Side-chain substitutions in a nanobody directed at an MmcQ/YjbR family protein

The surface covered by the nanobody lay mainly on two helical stretches of the target, an MmcQ/YjbR family DNA-binding protein from Bacteroidota. One came from near each end of the chain, and together they presented a hydrophobic patch bordered by charged and polar residues. All structures and changes in binding were computed, and none was checked by experiment.

Target sequence: MEEQYFNEIRKRFCSNATEIEEGKMMSFEAIKYKRKVFAFFTGNKKMVFKLGKEFNPDTQDFDINVFNPYVKRAPFNGWFEVPYSAKEYWPTLTEKSLSLLKSEM

Starting nanobody sequence: EVQLVESGGGLVQAGGSLRLSCAASGSIDSINTMGWYRQAPGKQRVVVASISFAGFTKYSNSVKGRFTISRDNAKNTVYLQMNSLKPEDTAVYYCWLLQNARIPYWGQGTQVTVSS

Predicted complex (target, then binder):
């Protein structure tokens, strides 16, 4: 369910723009725009999005938290994880992270 | 530059249907979102529906179940199928396109009038 929905989102993005392709972030399945990852799916059945350091997860009305794969280091700045229970936000956040990446290029 | 041309508006009795179309031309990025808003006389514009280049849709609560948004990416065209129309749906319907995290482009609008 979780991975299947991620795969559906990734497939739709990749199928509708030639600059979007599958990839990896660390060992996780990811979505790239022009070789840069902007979203990926973790083994914890969550999607992770680059939303920028100015994004505040505490102001959101859904479950979203800072992504930190490191036990004793600072987190990746500007990356946030969202569980399947908030899956209705996955497509919108994928689009938001893509838009942010495009604006930086 | 992007140009948007709406069509399909008109006068229809309550309970009827209309299909709006909007064709985009010009410098179009394939990664975009298209949609519709509407504005009744003397009122603020309100969002009706949107659809991303990847096919993900959103609807306002007032039109869910009655309106269907779709798109043809090859034609850069968005459609709004409006069923079970009510007098409250009377408005000018504007197409919009958002790309590259900028202010959306807007069309000229097409009038929809629903008589009771």
């Amino acid at each position: 369910m979780e991975e299947q929905y991620f795969n559906e989102i990734r497939k739709r993005f990749c199928s509708n723009a030639t600059e979007i392709e599958e990839g990896k972030m660390m060992s996780f399945e990811a979505i790239k725009y022009k070789r840069k990852v902007f979203a990926f799916f973790t083994g914890n059945k969550k999607m992770v999005f680059k939303l920028g350091k100015e994004f505040n997860p505490d102001t959101q009305d859904f479950d979203i938290n800072v992504f930190n794969p490191y036990v004793k280091r600072a987190p990746f700045n500007g990356w946030f994880e969202v569980p399947y229970s908030a899956k209705e936000y996955w497509p919108t956040l994928t689009e938001k992270s893509l838009s942010l990446l495009k604006s930086e290029m | 530059e992007v140009q948007l041309v709406e069509s399909g508006g008109g006068l229809v009795q309550a309970g009827g249907s209309l299909r709006l179309s909007c064709a985009a031309s010009g410098s179009i990025d394939s990664i975009n979102t298209m949609g519709w808003y509407r504005q009744a006389p003397g009122k603020q514009r309100v969002v009706v529906a949107s659809i991303s280049f990847a096919g993900f849709t959103k609807y306002s609560n007032s039109v869910k179940g009655r309106f269907t948004i779709s798109r043809d990416n090859a034609k850069n065209t968005v459609y709004l199928q409006m069923n079970s129309l009510k007098p409250e749906d009377t408005a000018v319907y504007y197409c919009w396109l958002l790309q590259n995290a900028r202010i959306p482009y807007w069309g000229q609008g097409t009038q929809v009038t629903v008589s009771s």

Residues were numbered sequentially along each chain, without an antibody numbering scheme. In the starting model, nanobody I31, F53, A54 and F56 covered the hydrophobic patch. Around them, nanobody D29 formed a salt bridge with target K102, though close to the like charge of target E19, and nanobody S52, K58, N73 and N100 hydrogen-bonded to target E95, T92, N16 and K102, respectively. Each design was made from and compared with the reference, meaning the best nanobody up to that point.

The substitution I31P in CDR1 greatly decreased predicted affinity. The isoleucine had rested against target A17, I20, Y33, L98 and K102, spanning both sides of the site. With proline, no reliable complex was obtained. Its ring has less reach and restricts the backbone, and either property could have disturbed this packing.

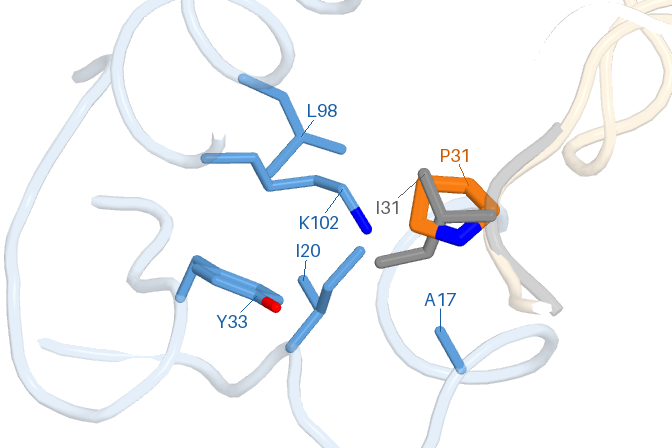
I31P overlaid on the reference pose near target A17, I20, Y33, L98 and K102, with the old side chain gray, the new one orange and target residues blue. Here and below, any dashes link polar atoms that lie close in one sampled model; the description keeps to bonds found in a majority of the models.

With I31S, predicted binding was also much weaker, and the nanobody could not be placed with confidence. Serine is small and polar but lacks the backbone restriction of proline. The two results together suggested that the hydrophobic bulk against target I20 and L98 was what mattered.

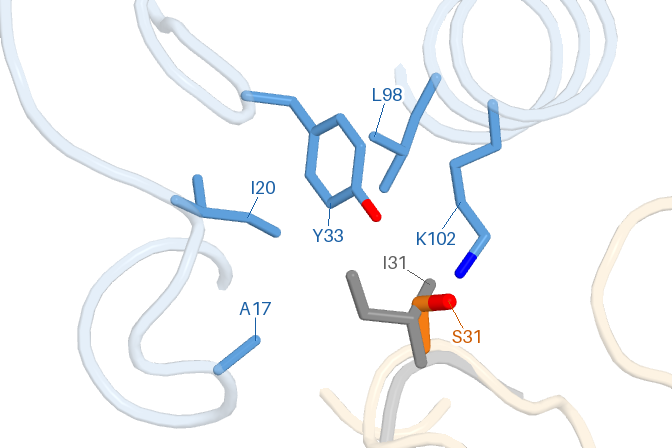
I31S overlaid on the reference pose beside target A17, I20, Y33, L98 and K102.

In CDR2, F53W was expected to hurt binding severely. The phenylalanine had sat among target F13, N16, A17, I20 and L98, whereas the variant had no dependable binding pose. Tryptophan is also aromatic, so its larger double ring was probably a poor fit for the space.

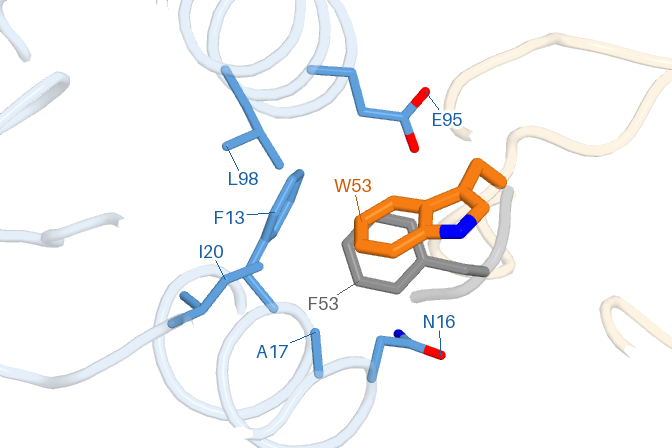
F53W with target F13, N16, A17, I20, E95 and L98.

F53V produced a large decrease in predicted affinity as well, again without a well-defined complex. Valine is hydrophobic, but it was presumably too short to fill the space between target F13, I20 and L98. The position appeared sensitive to size in both directions.

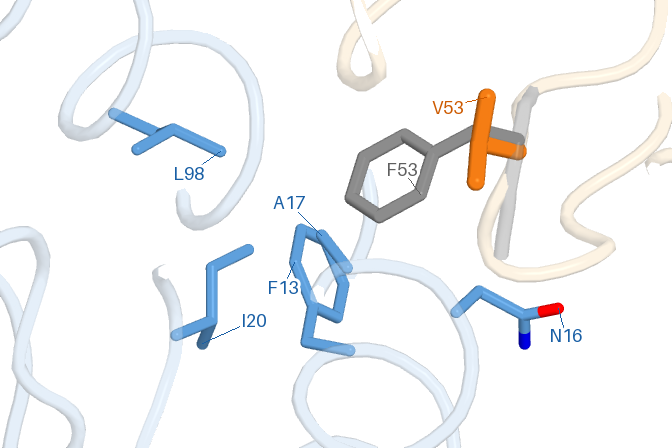
F53V superimposed on the reference pose among target F13, N16, A17, I20 and L98.

Combining I31Q in CDR1 with A54L in CDR2 made predicted binding far weaker and left the pose uncertain. Glutamine brought a polar amide to the largely nonpolar surroundings of the isoleucine, while leucine added bulk where alanine had lain against target R12 and F13. The earlier results at position 31 suggested that I31Q could have been enough, so the effect of A54L remained unknown.

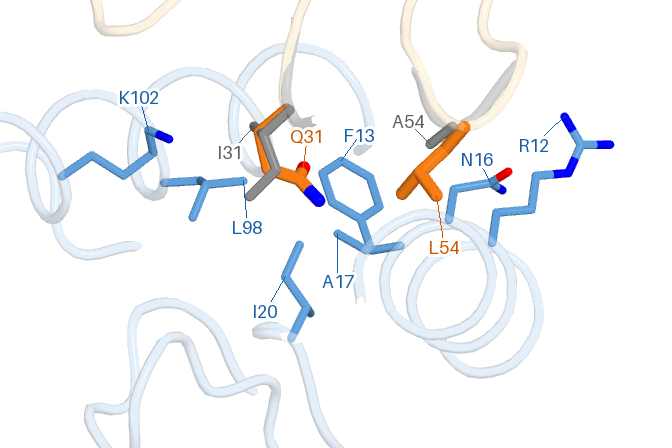
I31Q and A54L overlaid on the reference pose near target R12, F13, N16, A17, I20, L98 and K102.

The CDR2 substitution F56W left predicted affinity about the same. Tryptophan contacted target I9, R12, F13 and P91, just as phenylalanine had. This part of the surface seemed to accommodate a larger ring without benefiting from it, and the starting nanobody remained the reference.

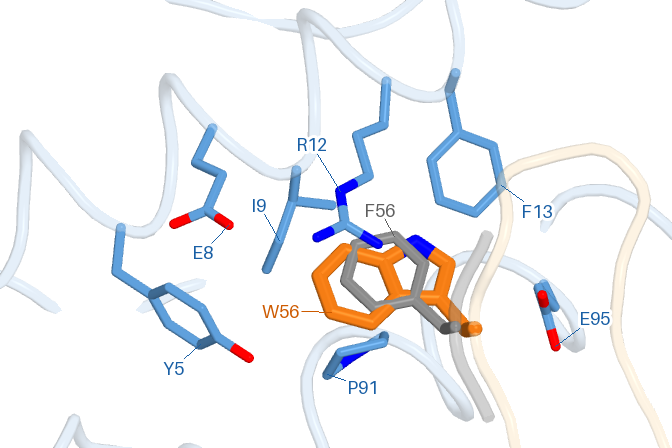
F56W with target Y5, E8, I9, R12, F13, P91 and E95.

K58L, further along CDR2, increased predicted affinity. The lysine had hydrogen-bonded to target T92, whereas leucine packed against target E88, Y89 and T92. Nonpolar contact with this helix may have been worth more than a hydrogen bond from a flexible, charged side chain. Elsewhere, nanobody K64 gained a salt bridge to target E88, and nanobody A54 and L98 reached target N16 and S99, respectively. In exchange, nanobody I31 lost contact with target Y33, and nanobody F53 with target A17 and L98. This design became the reference.

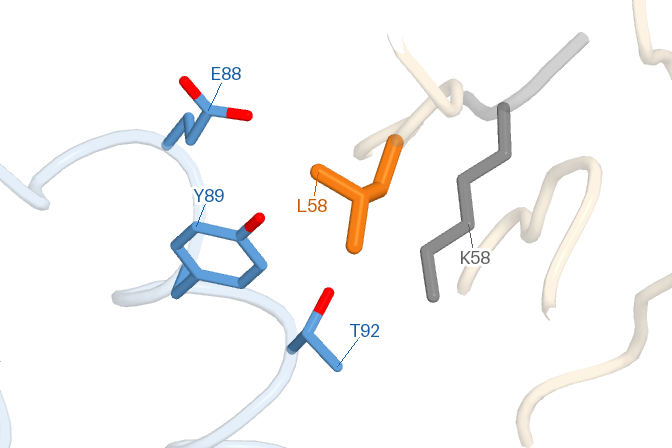
K58L with target E88, Y89 and T92.

Predicted binding was weaker with the CDR3 pair L98V and N100L. The shorter valine no longer held contact with target S99. Leucine at position 100 lay against target K102 and S103, but lacked the hydrogen bond that asparagine had made to K102 and the one its backbone had made to S99. Among other shifts, some contacts were gained, while the salt bridge to target E88 disappeared. The lost interactions probably outweighed the new ones, although the two substitutions could not be judged separately. Neither was kept.

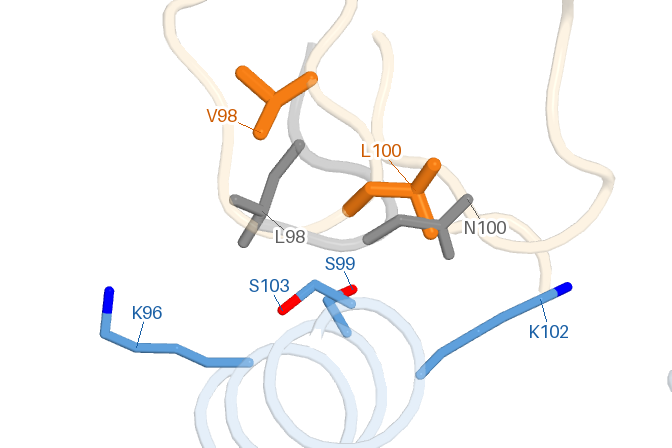
L98V and N100L with target K96, S99, K102 and S103.

S52H together with F56W, both in CDR2, sharply decreased predicted affinity, and no trustworthy complex emerged. In the reference, nanobody S52 had been tucked against target E95 and hydrogen-bonded to it. Because F56W alone had been neutral in the starting nanobody, crowding by the histidine ring was the likelier cause, though a joint effect was possible.

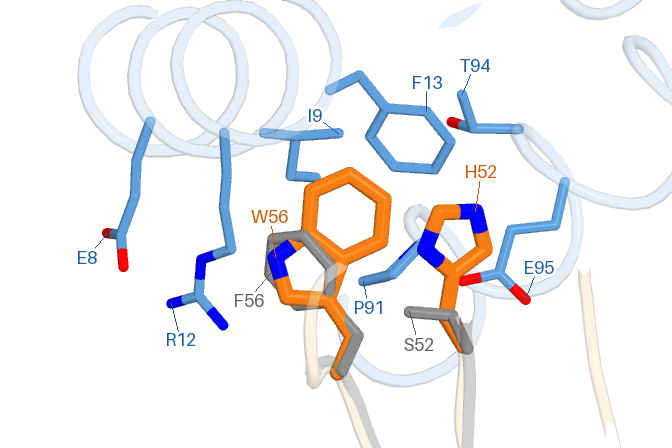
S52H and F56W overlaid on the reference pose near target I9, R12, F13, P91 and E95.

F53N was expected to hurt binding greatly. The phenyl ring had contacted target F13 and N16 in the reference, and its replacement left the pose unresolved. Asparagine could in principle hydrogen-bond to target N16, but a small amide was apparently no substitute for a closely fitting nonpolar ring.

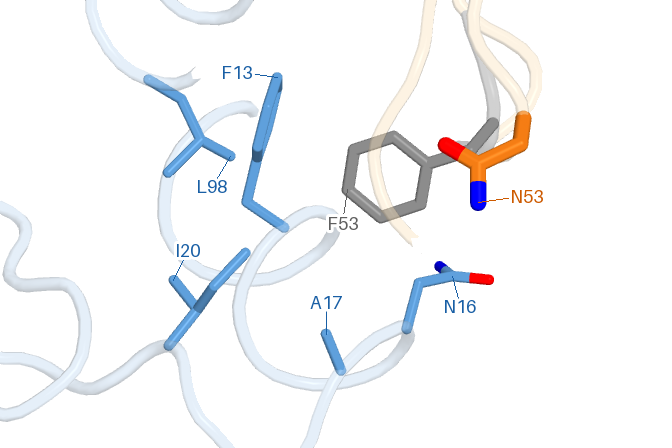
F53N superimposed on the reference pose among target F13, N16, A17, I20 and L98.

The design carrying L58D in CDR2 and L98R in CDR3 had far weaker predicted binding and no reliable placement on the target. Both substitutions put a charge where leucine had provided packing, against target E88, Y89 and T92 for the first and target S99 for the second. Repulsion between the aspartate and target E88 was plausible, but the long arginine could also have contributed.

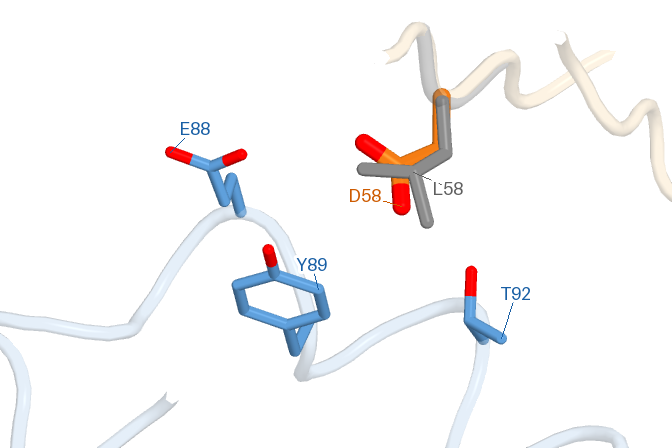
L58D overlaid on the reference pose beside target E88, Y89 and T92.

Predicted affinity decreased steeply with T33K in CDR1. The threonine had touched target E95 and hydrogen-bonded to it. Although lysine offered a charge complementary to that glutamate, the variant gave no convincing complex. There was probably room here only for a short side chain.

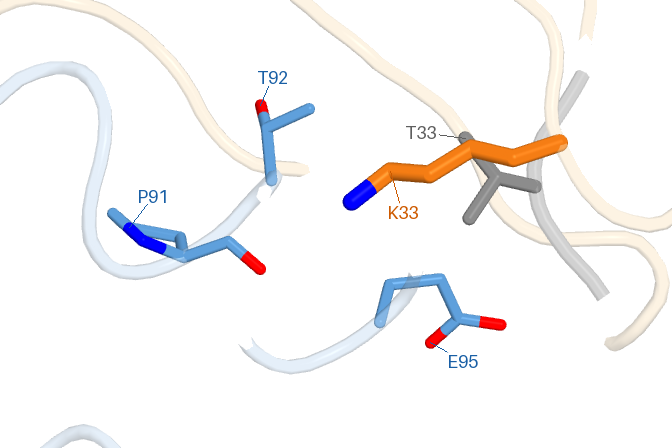
T33K with target P91, T92 and E95.

F56H in CDR2 led to much weaker predicted binding. The phenylalanine had covered target I9, R12, F13 and P91, and with histidine the binding mode became uncertain. Since tryptophan had been tolerated, the position seemed to need a large hydrophobic ring, which the smaller, more polar imidazole did not supply.

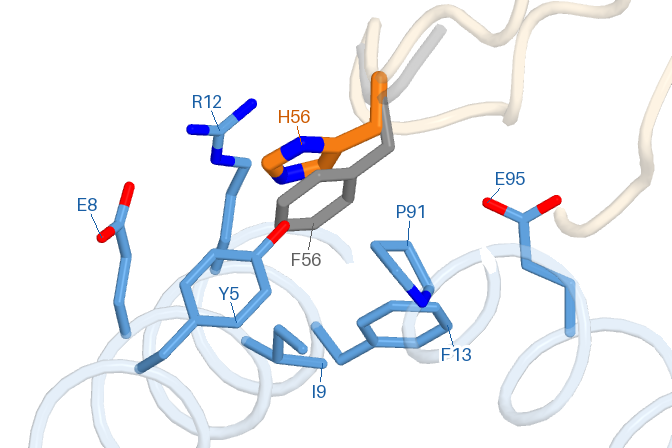
F56H overlaid on the reference pose near target Y5, E8, I9, R12, F13, P91 and E95.

S52T in CDR2, paired with A101G in CDR3, was expected to help binding. Threonine stayed against target E95 but lost the hydrogen bond made by serine, and glycine kept the backbone hydrogen bonds that alanine had made with target S99. New backbone hydrogen bonds linked nanobody I31 to target K102 and nanobody N32 to target E95. Nanobody F53 also regained contact with target A17, while nanobody N100 lost its hydrogen bond to target K102. The contacts at the substituted positions did not explain the gain, which may have come from the loops settling differently. Both substitutions were carried into the new reference.

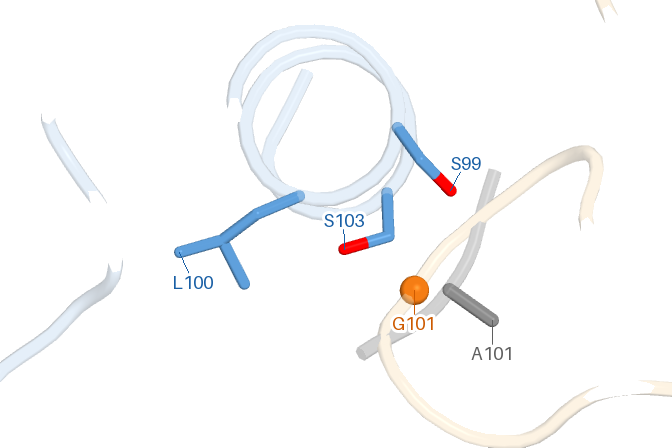
A101G with target S99, L100 and S103.

With T33S in CDR1 and S50V in CDR2, predicted binding was stronger. Serine at position 33 preserved both the side-chain and backbone hydrogen bonds to target E95. At position 50, serine had only grazed target T92, whereas valine packed against it. Nanobody T52 now reached target T92 too, and nanobody A54 lost a backbone hydrogen bond to target R12. Fuller coverage of target T92 was a plausible source of the gain, but neither substitution was tested alone. This design became the reference.

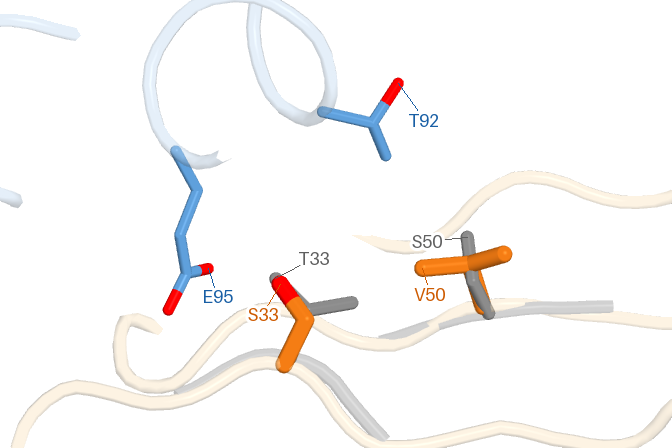
T33S and S50V with target T92 and E95.

F56Y in CDR2 and N100R in CDR3 together caused a large decrease in predicted affinity, with no dependable pose. Tyrosine added a hydroxyl to the ring that had lain on target I9, R12, F13 and P91. Arginine replaced an asparagine that had contacted target K102 and hydrogen-bonded with target S99 and S103. Burial of the hydroxyl, repulsion from target K102 or loss of those bonds could each have been responsible.

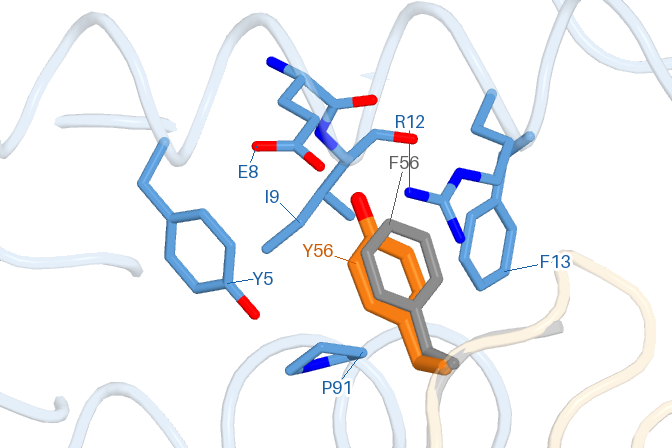
F56Y superimposed on the reference pose near target Y5, E8, I9, R12, F13 and P91.

A54H in CDR2 combined with N100T in CDR3 made predicted binding far weaker, and the complex could not be modelled reliably. Histidine may have been too large for the place of alanine against target R12, F13 and N16. Threonine may have been unable to reproduce the hydrogen bond from asparagine to the backbone of target S103. The two effects were not separated, and the reference was retained.

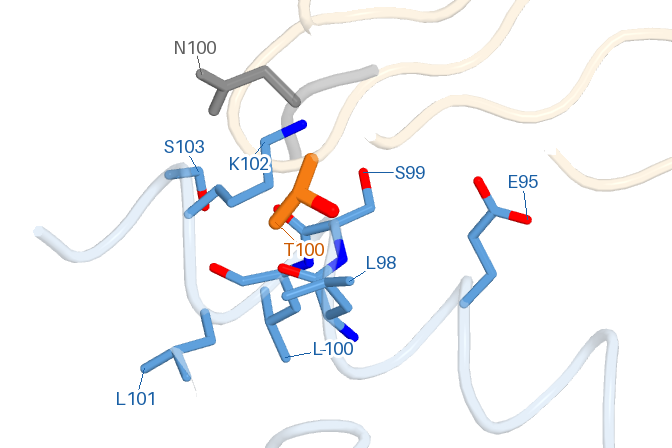
N100T overlaid on the reference pose near target L98, S99, L100, K102 and S103.

The best design overall carried T33S, S50V, S52T, K58L and A101G. Its predicted binding was far stronger than that of the starting nanobody, and its interface was modelled with confidence.

Final nanobody sequence: EVQLVESGGGLVQAGGSLRLSCAASGSIDSINSMGWYRQAPGKQRVVVAVITFAGFTLYSNSVKGRFTISRDNAKNTVYLQMNSLKPEDTAVYYCWLLQNGRIPYWGQGTQVTVSS

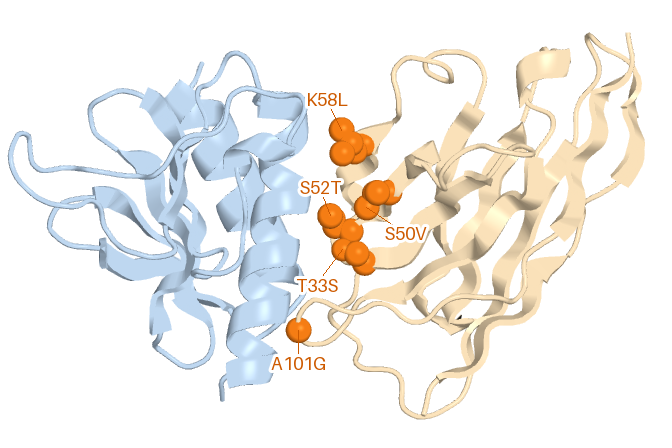
The whole final complex, with the target pale blue, the nanobody pale orange and the side chains that differ from the start as orange spheres.

For this target, the predictions favored a closely fitted hydrophobic core in the binder. Isoleucine at position 31 lay against target A17, L98 and K102, phenylalanine at 53 against target F13, N16, A17 and I20, and phenylalanine or tryptophan at 56 against target I9, R12, F13 and P91. Beside this core, they favored leucine at 58 on the helical face formed by target E88, Y89 and T92. As members of paired substitutions, compact valine at 50 and threonine at 52 covered target T92, serine at 33 kept a short hydroxyl side chain on target E95, and glycine at 101 maintained the backbone bonds to target S99.

The predictions argued against proline or small polar residues at binder position 31, larger or smaller side chains at 53, histidine at 56 and lysine at 33, despite the neighboring target glutamate. On the less direct evidence of paired substitutions, they also disfavored bulk at 52 or 54, an acid at 58, and replacement of leucine at 98 or asparagine at 100. Overall, they favored preserving the hydrophobic core and refining its rim with modestly sized, uncharged side chains.